# Mutating a nanobody against a helix-turn-helix regulator

The target is a helix-turn-helix transcriptional regulator from Megasphaera.

Target sequence: MKKEQTLQELLEEKGVTQKSLCDILHLSESQVSLLVSGKRRMSFDTGMKIAKKLRVSPTTVFLSLNFAKRKVNP

Starting nanobody, numbered sequentially rather than by an antibody scheme: EVQLVESGGGLVQPGRSLTLSCAASGFTISNSINGWYRQAPGKQRELVAAILRGFPTYADSVKGRFTISRDNAKNSIYLQMNSLRPEDTALYYCAALDLDKGRAYWGQGTQVTVSS

Every structure and binding outcome described here is computed, not measured.

## 1. Arg53Tyr

What does Arg53Tyr in CDR2 do to the nanobody's binding to the target?

Predicted binding becomes weaker. Both arginine and tyrosine rest against target Phe44, so the contacts do not explain the drop. The starting nanobody remains the template, the best design so far and the one that receives the next mutations.

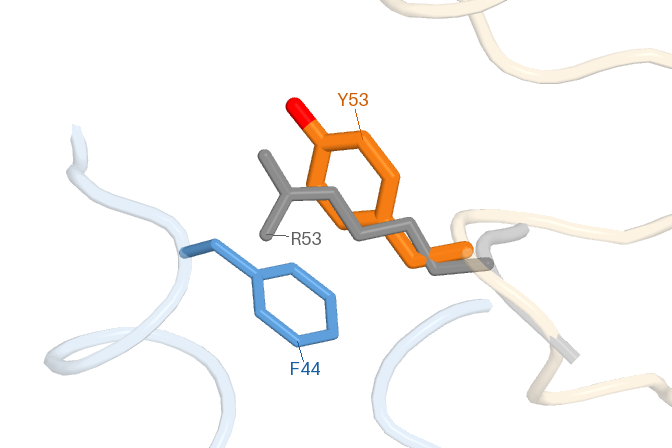
Arg53Tyr beside target Phe44, with the old side chain gray, the new one orange and the target residue blue. The close-ups each come from a single predicted structure, whose polar contacts are dashed; the text counts only contacts that most of the models share.

## 2. Ser32Leu, Phe55Tyr, Asp100Asn and Arg103Val

Following Ser32Leu, Phe55Tyr, Asp100Asn and Arg103Val, how does the binder compare with the template?

It is predicted to bind better and becomes the template. In CDR2, Tyr55 keeps the phenylalanine's packing against target Phe44, Met48 and Pro58 and its backbone hydrogen bond to Thr59. In CDR3, Asn100 replaces a salt bridge to target Arg41 with a hydrogen bond. Binder positions 32 and 103 make no lasting contact before or after. The binder also shifts on the target, and this design alone cannot credit any one mutation.

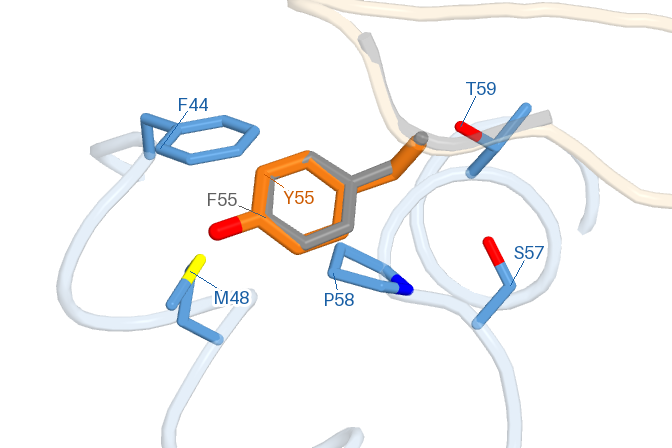
Phe55Tyr with target Phe44, Met48, Pro58 and Thr59.

## 3. Gly54Glu and Leu97Ala

Where does the design with Gly54Glu and Leu97Ala stand relative to the template?

It is ahead in predicted binding, and both mutations are carried forward. Binder position 54 has no stable contact in either form, while position 97 goes from grazing target Leu63 to grazing Asn66.

The main changes lie elsewhere as the binder repositions. Its Asp98 gains a backbone hydrogen bond to target Asn66, its Leu99 reaches target Phe44, and its Asn100 bonds to the backbone of target Met42, although its Pro56 loses a backbone hydrogen bond to target Ser57. The smaller alanine may let CDR3 settle closer, but its effect cannot be separated from that of Glu54.

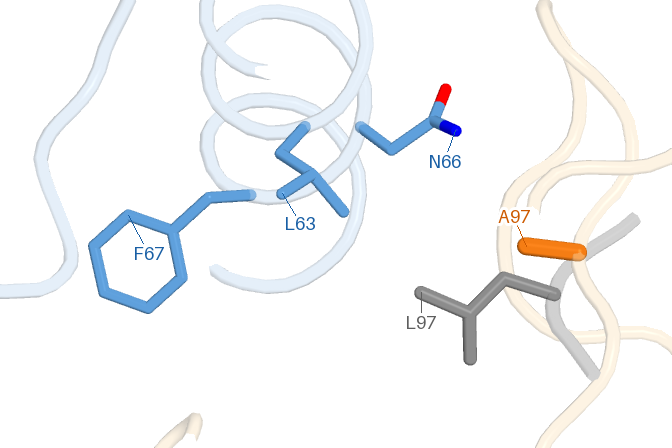
Leu97Ala with target Leu63, Asn66 and Phe67.

## 4. Arg53Tyr

What consequence does Arg53Tyr have for binding on the current template?

Predicted binding becomes stronger, and this design becomes the template. Position 53 still lies against target Phe44, but binder Tyr37 and Val103 now meet target Arg70, and binder Leu47 gains a backbone hydrogen bond to target Glu4. The same mutation is unfavorable in design 1, so its value depends on context. The intervening shifts may let the tyrosine ring fit better against the target's aromatic ring.

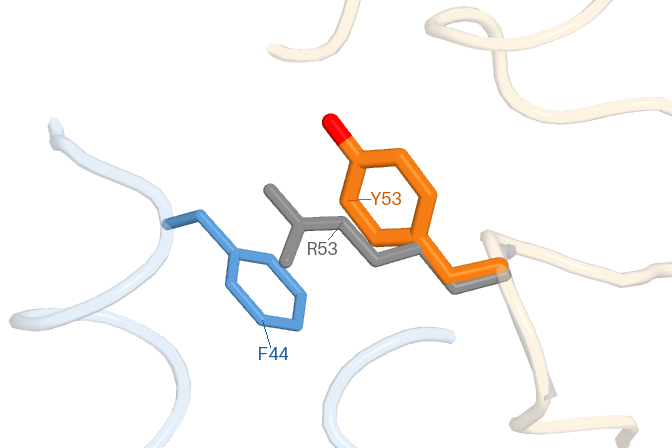
Arg53Tyr next to target Phe44.

## 5. Tyr53Arg, Tyr55Phe, Asn100Asp and Val103Arg

After Tyr53Arg, Tyr55Phe, Asn100Asp and Val103Arg, how does binding compare with the template's?

It is predicted to be far weaker, so these returns to the starting residues are dropped. Arg53 still meets target Phe44, but Phe55 lacks the tyrosine's contact with target Met48. Asp100 trades hydrogen bonds with target Met42 and Lys69 for a salt bridge to Arg41. Arg103 loses touch with target Arg70, plausibly because like charges repel. The binder shifts and its framework residues Tyr37 and Leu47 lose contacts too, leaving no single mutation to blame.

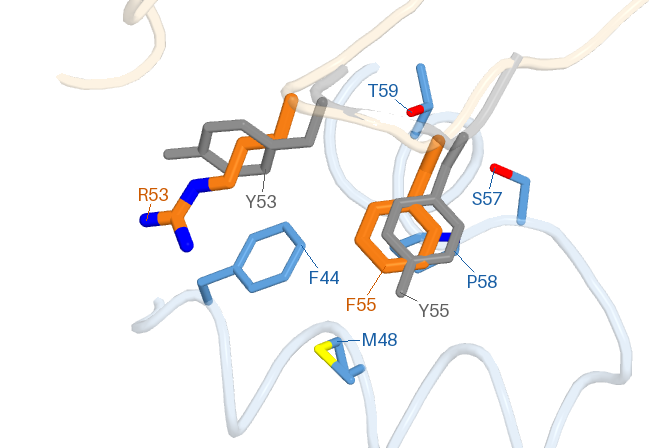
Tyr55Phe and Tyr53Arg with target Phe44, Met48, Pro58 and Thr59.

## 6. Asn100Asp

Where does Asn100Asp alone place the binder relative to the template?

It falls behind in predicted binding, and the template keeps Asn100. Asparagine packs against target Arg41 and Met42 and hydrogen-bonds to the Met42 backbone. Aspartate retains the Arg41 packing and a backbone hydrogen bond to target Lys69 but lets go of Met42. Framework contacts with target Glu4 and Arg70 also disappear.

The two side chains are similar in shape, but only asparagine's neutral amide can donate a hydrogen bond. That may suit this spot better than a negative charge, even beside an arginine.

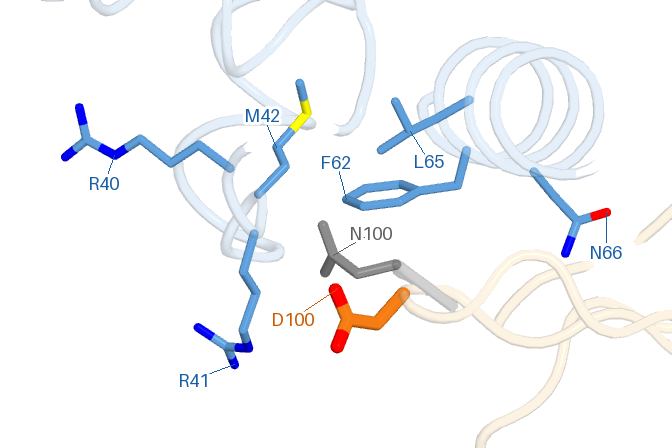
Asn100Asp with target Arg41, Met42 and their neighbors.

## 7. Ile33Ser, Ile51Asn, Asp98Leu and Asn100Glu

What effect do Ile33Ser, Ile51Asn, Asp98Leu and Asn100Glu have on binding?

Predicted binding becomes much weaker, and the template stands. The design cannot be placed reliably on the target, so its contacts are unknown. In the template, Ile33 leans on target Phe62, Ile51 brushes target Thr59, Asp98 makes a backbone hydrogen bond to target Asn66, and Asn100 bonds to target Met42. Losing a hydrophobic contact and the amide could both matter, but their shares are unresolved.

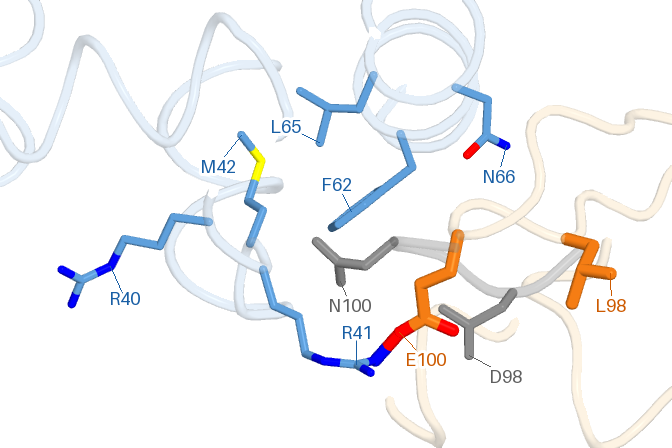
Asn100Glu and Asp98Leu with target Arg41, Met42, Phe62 and Asn66.

## 8. Asn100Asp and Lys101Arg

Following Asn100Asp and Lys101Arg, how does the binder measure up to the template?

It is predicted to bind worse, and neither mutation is kept. Asp100 again loses target Met42. Binder Lys101 only skims target Asn66 and Lys69, and arginine only skims the latter. The bond from binder Pro56 to target Ser57 returns, but contacts with target Glu4 and Arg70 are lost, and binder Leu99 leaves target Phe44. Exchanging one positive side chain for another at this marginal position does not appear to offset the aspartate.

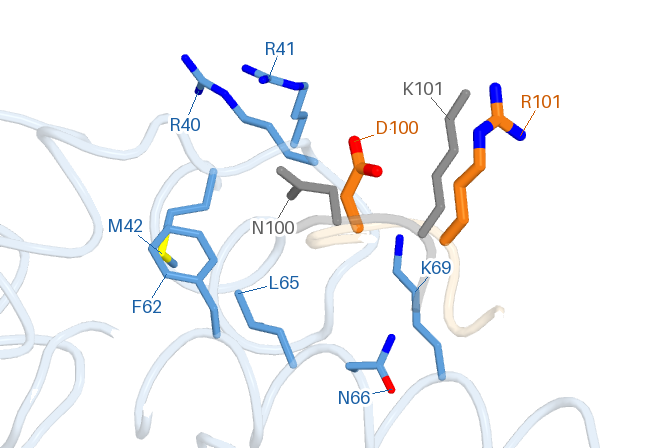
Asn100Asp and Lys101Arg with target Arg41, Met42, Asn66 and Lys69.

## 9. Asn100Ser

Where does the Asn100Ser design stand against the template?

It is far behind in predicted binding and is set aside. Serine makes only glancing contact with target Arg41 and Lys69 and loses the asparagine's hold on Met42. Framework contacts with target Glu4 and Arg70 go as well. Serine can donate a hydrogen bond but is shorter, which suggests that reach matters here along with polarity.

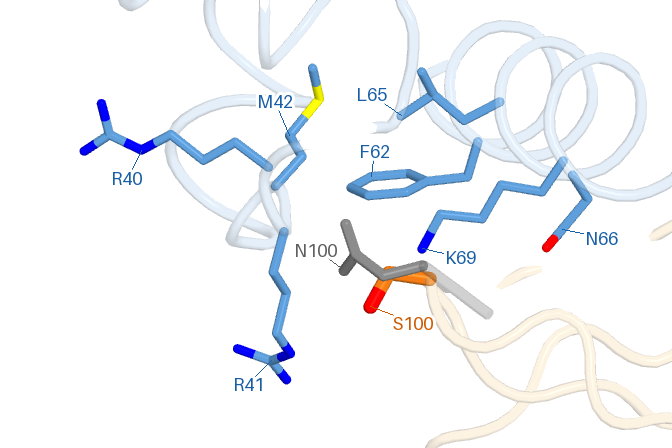
Asn100Ser with target Arg41, Met42 and Lys69.

## 10. Ile51His and Ala59Arg

What happens to binding with Ile51His and Ala59Arg?

Predicted binding becomes much weaker, and the template is unchanged. Before mutation, binder Ile51 lightly touches target Thr59 and binder Ala59 lightly touches target Met1. Afterward, no dependable bound arrangement emerges. Histidine might disturb the packing that supports CDR2, or arginine might crowd the target's N-terminus, but such faint contacts cannot settle the cause.

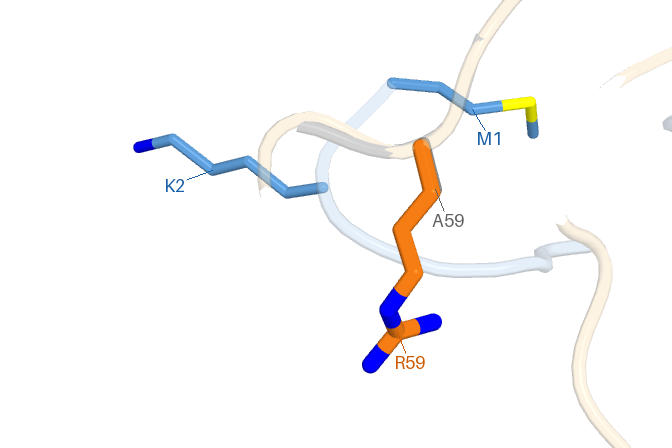
Ala59Arg near target Met1 and Lys2, with the design laid onto the template's pose.

## 11. Leu99Tyr and Asn100Ile

With Leu99Tyr and Asn100Ile, how does the binder compare with the template?

It is predicted to bind far worse and is not kept. Leu99 nestles against target Phe44 and Phe62 and makes a backbone hydrogen bond to Asn66. Tyrosine keeps only Phe62 among these and adds target Phe67. Ile100 still touches target Arg41 but loses the hydrogen bonds to Met42 and Lys69, and framework contacts with target Glu4 and Arg70 fall away. The ring may be too bulky for the leucine's place, and isoleucine has no polar side-chain group, so either mutation could contribute.

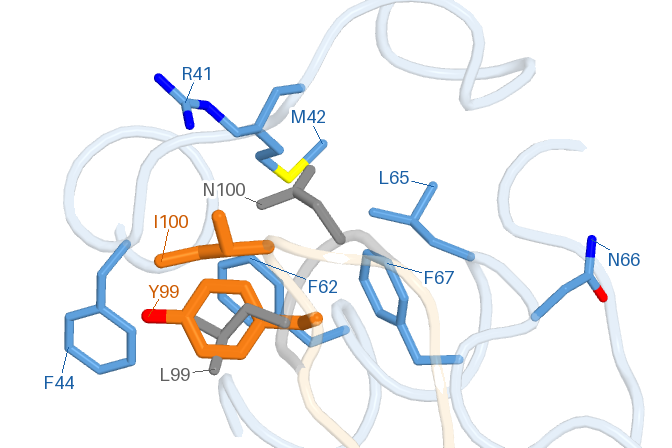
Leu99Tyr and Asn100Ile with target Arg41, Met42, Phe44, Phe62 and Phe67.

## 12. Leu52Lys, Tyr53Phe, Pro56Leu and Ala104Tyr

Where do Leu52Lys, Tyr53Phe, Pro56Leu and Ala104Tyr leave the binder relative to the template?

Its predicted binding is far behind, with no trustworthy placement on the target, and the template stays. There, Leu52 sits against target Phe44, Thr59 and Phe62, and Tyr53 shares Phe44. Binder Pro56 merely brushes target Ser57, and binder Ala104 has no consistent partner. A charged lysine in that largely hydrophobic site is a plausible cause, though it is not tested alone.

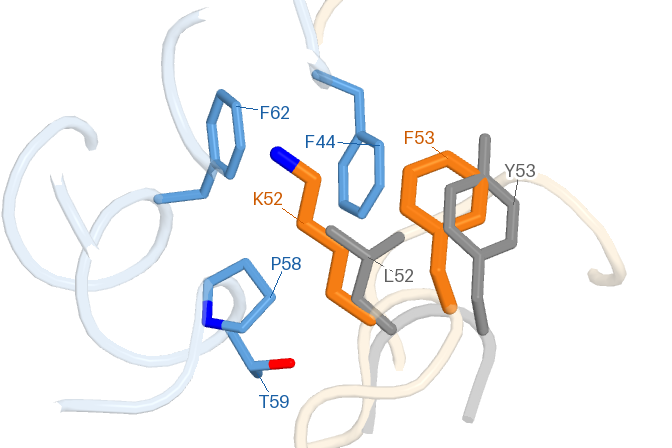
Leu52Lys and Tyr53Phe with target Phe44, Thr59 and Phe62, overlaid on the template's pose.

## 13. Leu52Gln and Thr57His

What consequence do Leu52Gln and Thr57His have for binding?

Predicted binding becomes much weaker, and both are discarded. The new complex is too uncertain to read contacts from. Glutamine brings a polar amide where leucine meets target Phe44 and Phe62. Histidine replaces a small threonine that fits against target Thr59 and hydrogen-bonds to Thr60. Either change could unseat CDR2.

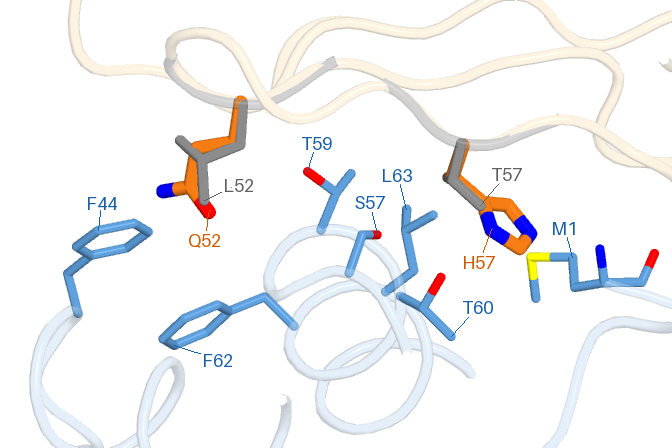
Leu52Gln and Thr57His with target Phe44, Thr59, Thr60 and Phe62, superimposed on the template's pose.

## 14. Tyr55Phe and Asn100Asp

Following Tyr55Phe and Asn100Asp, how well does the design bind compared with the template?

It is predicted to bind far worse, so the template holds. Phe55 keeps target Phe44, Pro58 and Thr59 but loses Met48, while Asp100 forms a salt bridge to target Arg41 and loses Met42 and Lys69. Binder Tyr37 moves from target Arg70 to Glu4, which binder Leu47 releases.

The drop is larger than with Asn100Asp alone, suggesting that the Tyr55 hydroxyl helps, at least alongside Asp100. No hydrogen bond from that hydroxyl is evident, and Phe55 does reach target Met48 in the starting nanobody, so the reason is uncertain.

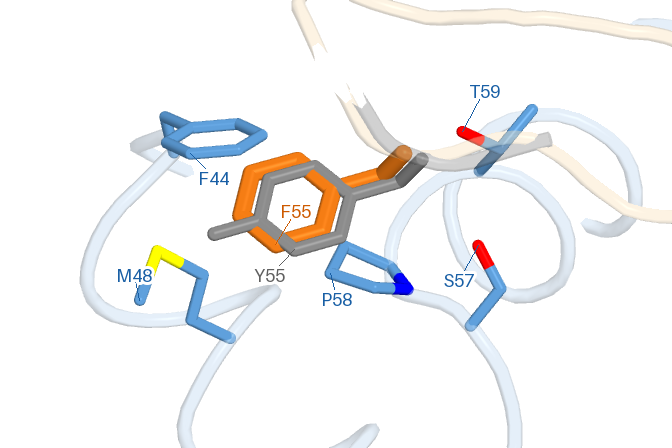
Tyr55Phe with target Phe44, Met48, Pro58 and Thr59.

## 15. Ala50Ser and Tyr53Gln

Where does the design with Ala50Ser and Tyr53Gln stand relative to the template?

It is far behind in predicted binding, lacks a well-defined position on the target, and is not carried forward. In the template, Ala50 contacts target Leu63 and Tyr53 contacts target Phe44. Both mutations offer more polar side chains to nonpolar partners, which may explain the loss without showing which matters more.

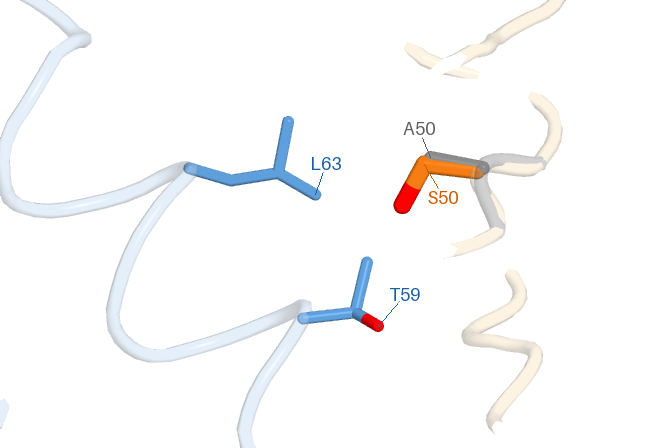
Ala50Ser with target Thr59 and Leu63, laid onto the template's pose.

## 16. Leu52Thr

What does Leu52Thr do to binding?

Predicted binding becomes much weaker, and the template keeps Leu52. Leucine spans target Phe44, Thr59 and Phe62 and makes a backbone hydrogen bond to Thr59, whereas the threonine design yields no reliable complex. Threonine is shorter, more polar and branched nearer the backbone, so it probably cannot fill the same space. This single mutation shows how sensitive position 52 is, consistent with designs 12 and 13.

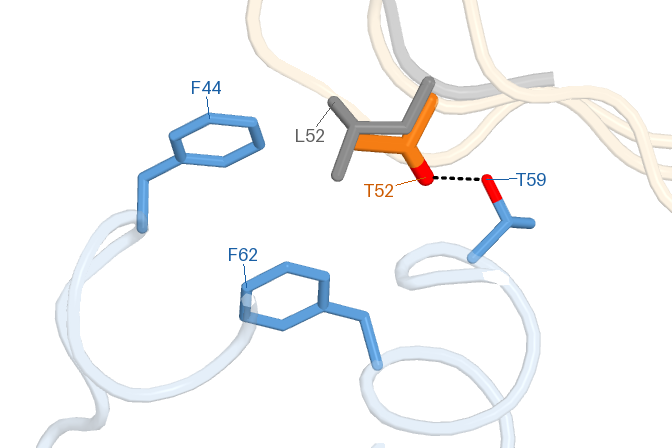
Leu52Thr with target Phe44, Thr59 and Phe62.

## What this target wants from a binder

Design 4 is the best overall, with far better predicted binding than the starting nanobody. It carries Ser32Leu, Arg53Tyr, Gly54Glu, Phe55Tyr, Leu97Ala, Asp100Asn and Arg103Val.

Final sequence: EVQLVESGGGLVQPGRSLTLSCAASGFTISNLINGWYRQAPGKQRELVAAILYEYPTYADSVKGRFTISRDNAKNSIYLQMNSLRPEDTALYYCAAADLNKGVAYWGQGTQVTVSS

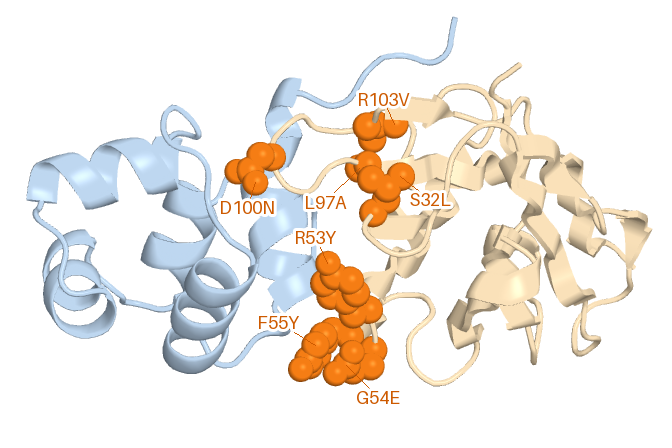
The final complex, with the target pale blue, the binder pale orange and side chains that differ from the start as orange spheres.

The predictions favor hydrophobic and aromatic cover for the target surface formed by Phe44, Met48, Pro58, Phe62 and Leu63. The binder supplies leucines at 52 and 99, tyrosines at 53 and 55, Ile33 and a small Ala50, although Tyr53 helps only in the later background. Around this patch, they favor asparagine at binder position 100, whose amide reaches the backbone of target Met42, and they retain the hydrogen bond from binder Thr57 to target Thr60.

The modelled interface extends farther through binder Tyr37, Val103 and Trp106 at target Arg70, and binder Leu47, Tyr58 and Asp60 at the target's N-terminus, though none of these positions is mutated alone.

The predictions most clearly disfavor threonine at binder position 52 and aspartate or serine at 100. Combined mutations also argue, less directly, against other polar or charged residues facing the hydrophobic patch and against extra bulk at binder positions 57 and 99. At position 100, they favor keeping the neutral amide over gaining a salt bridge to target Arg41.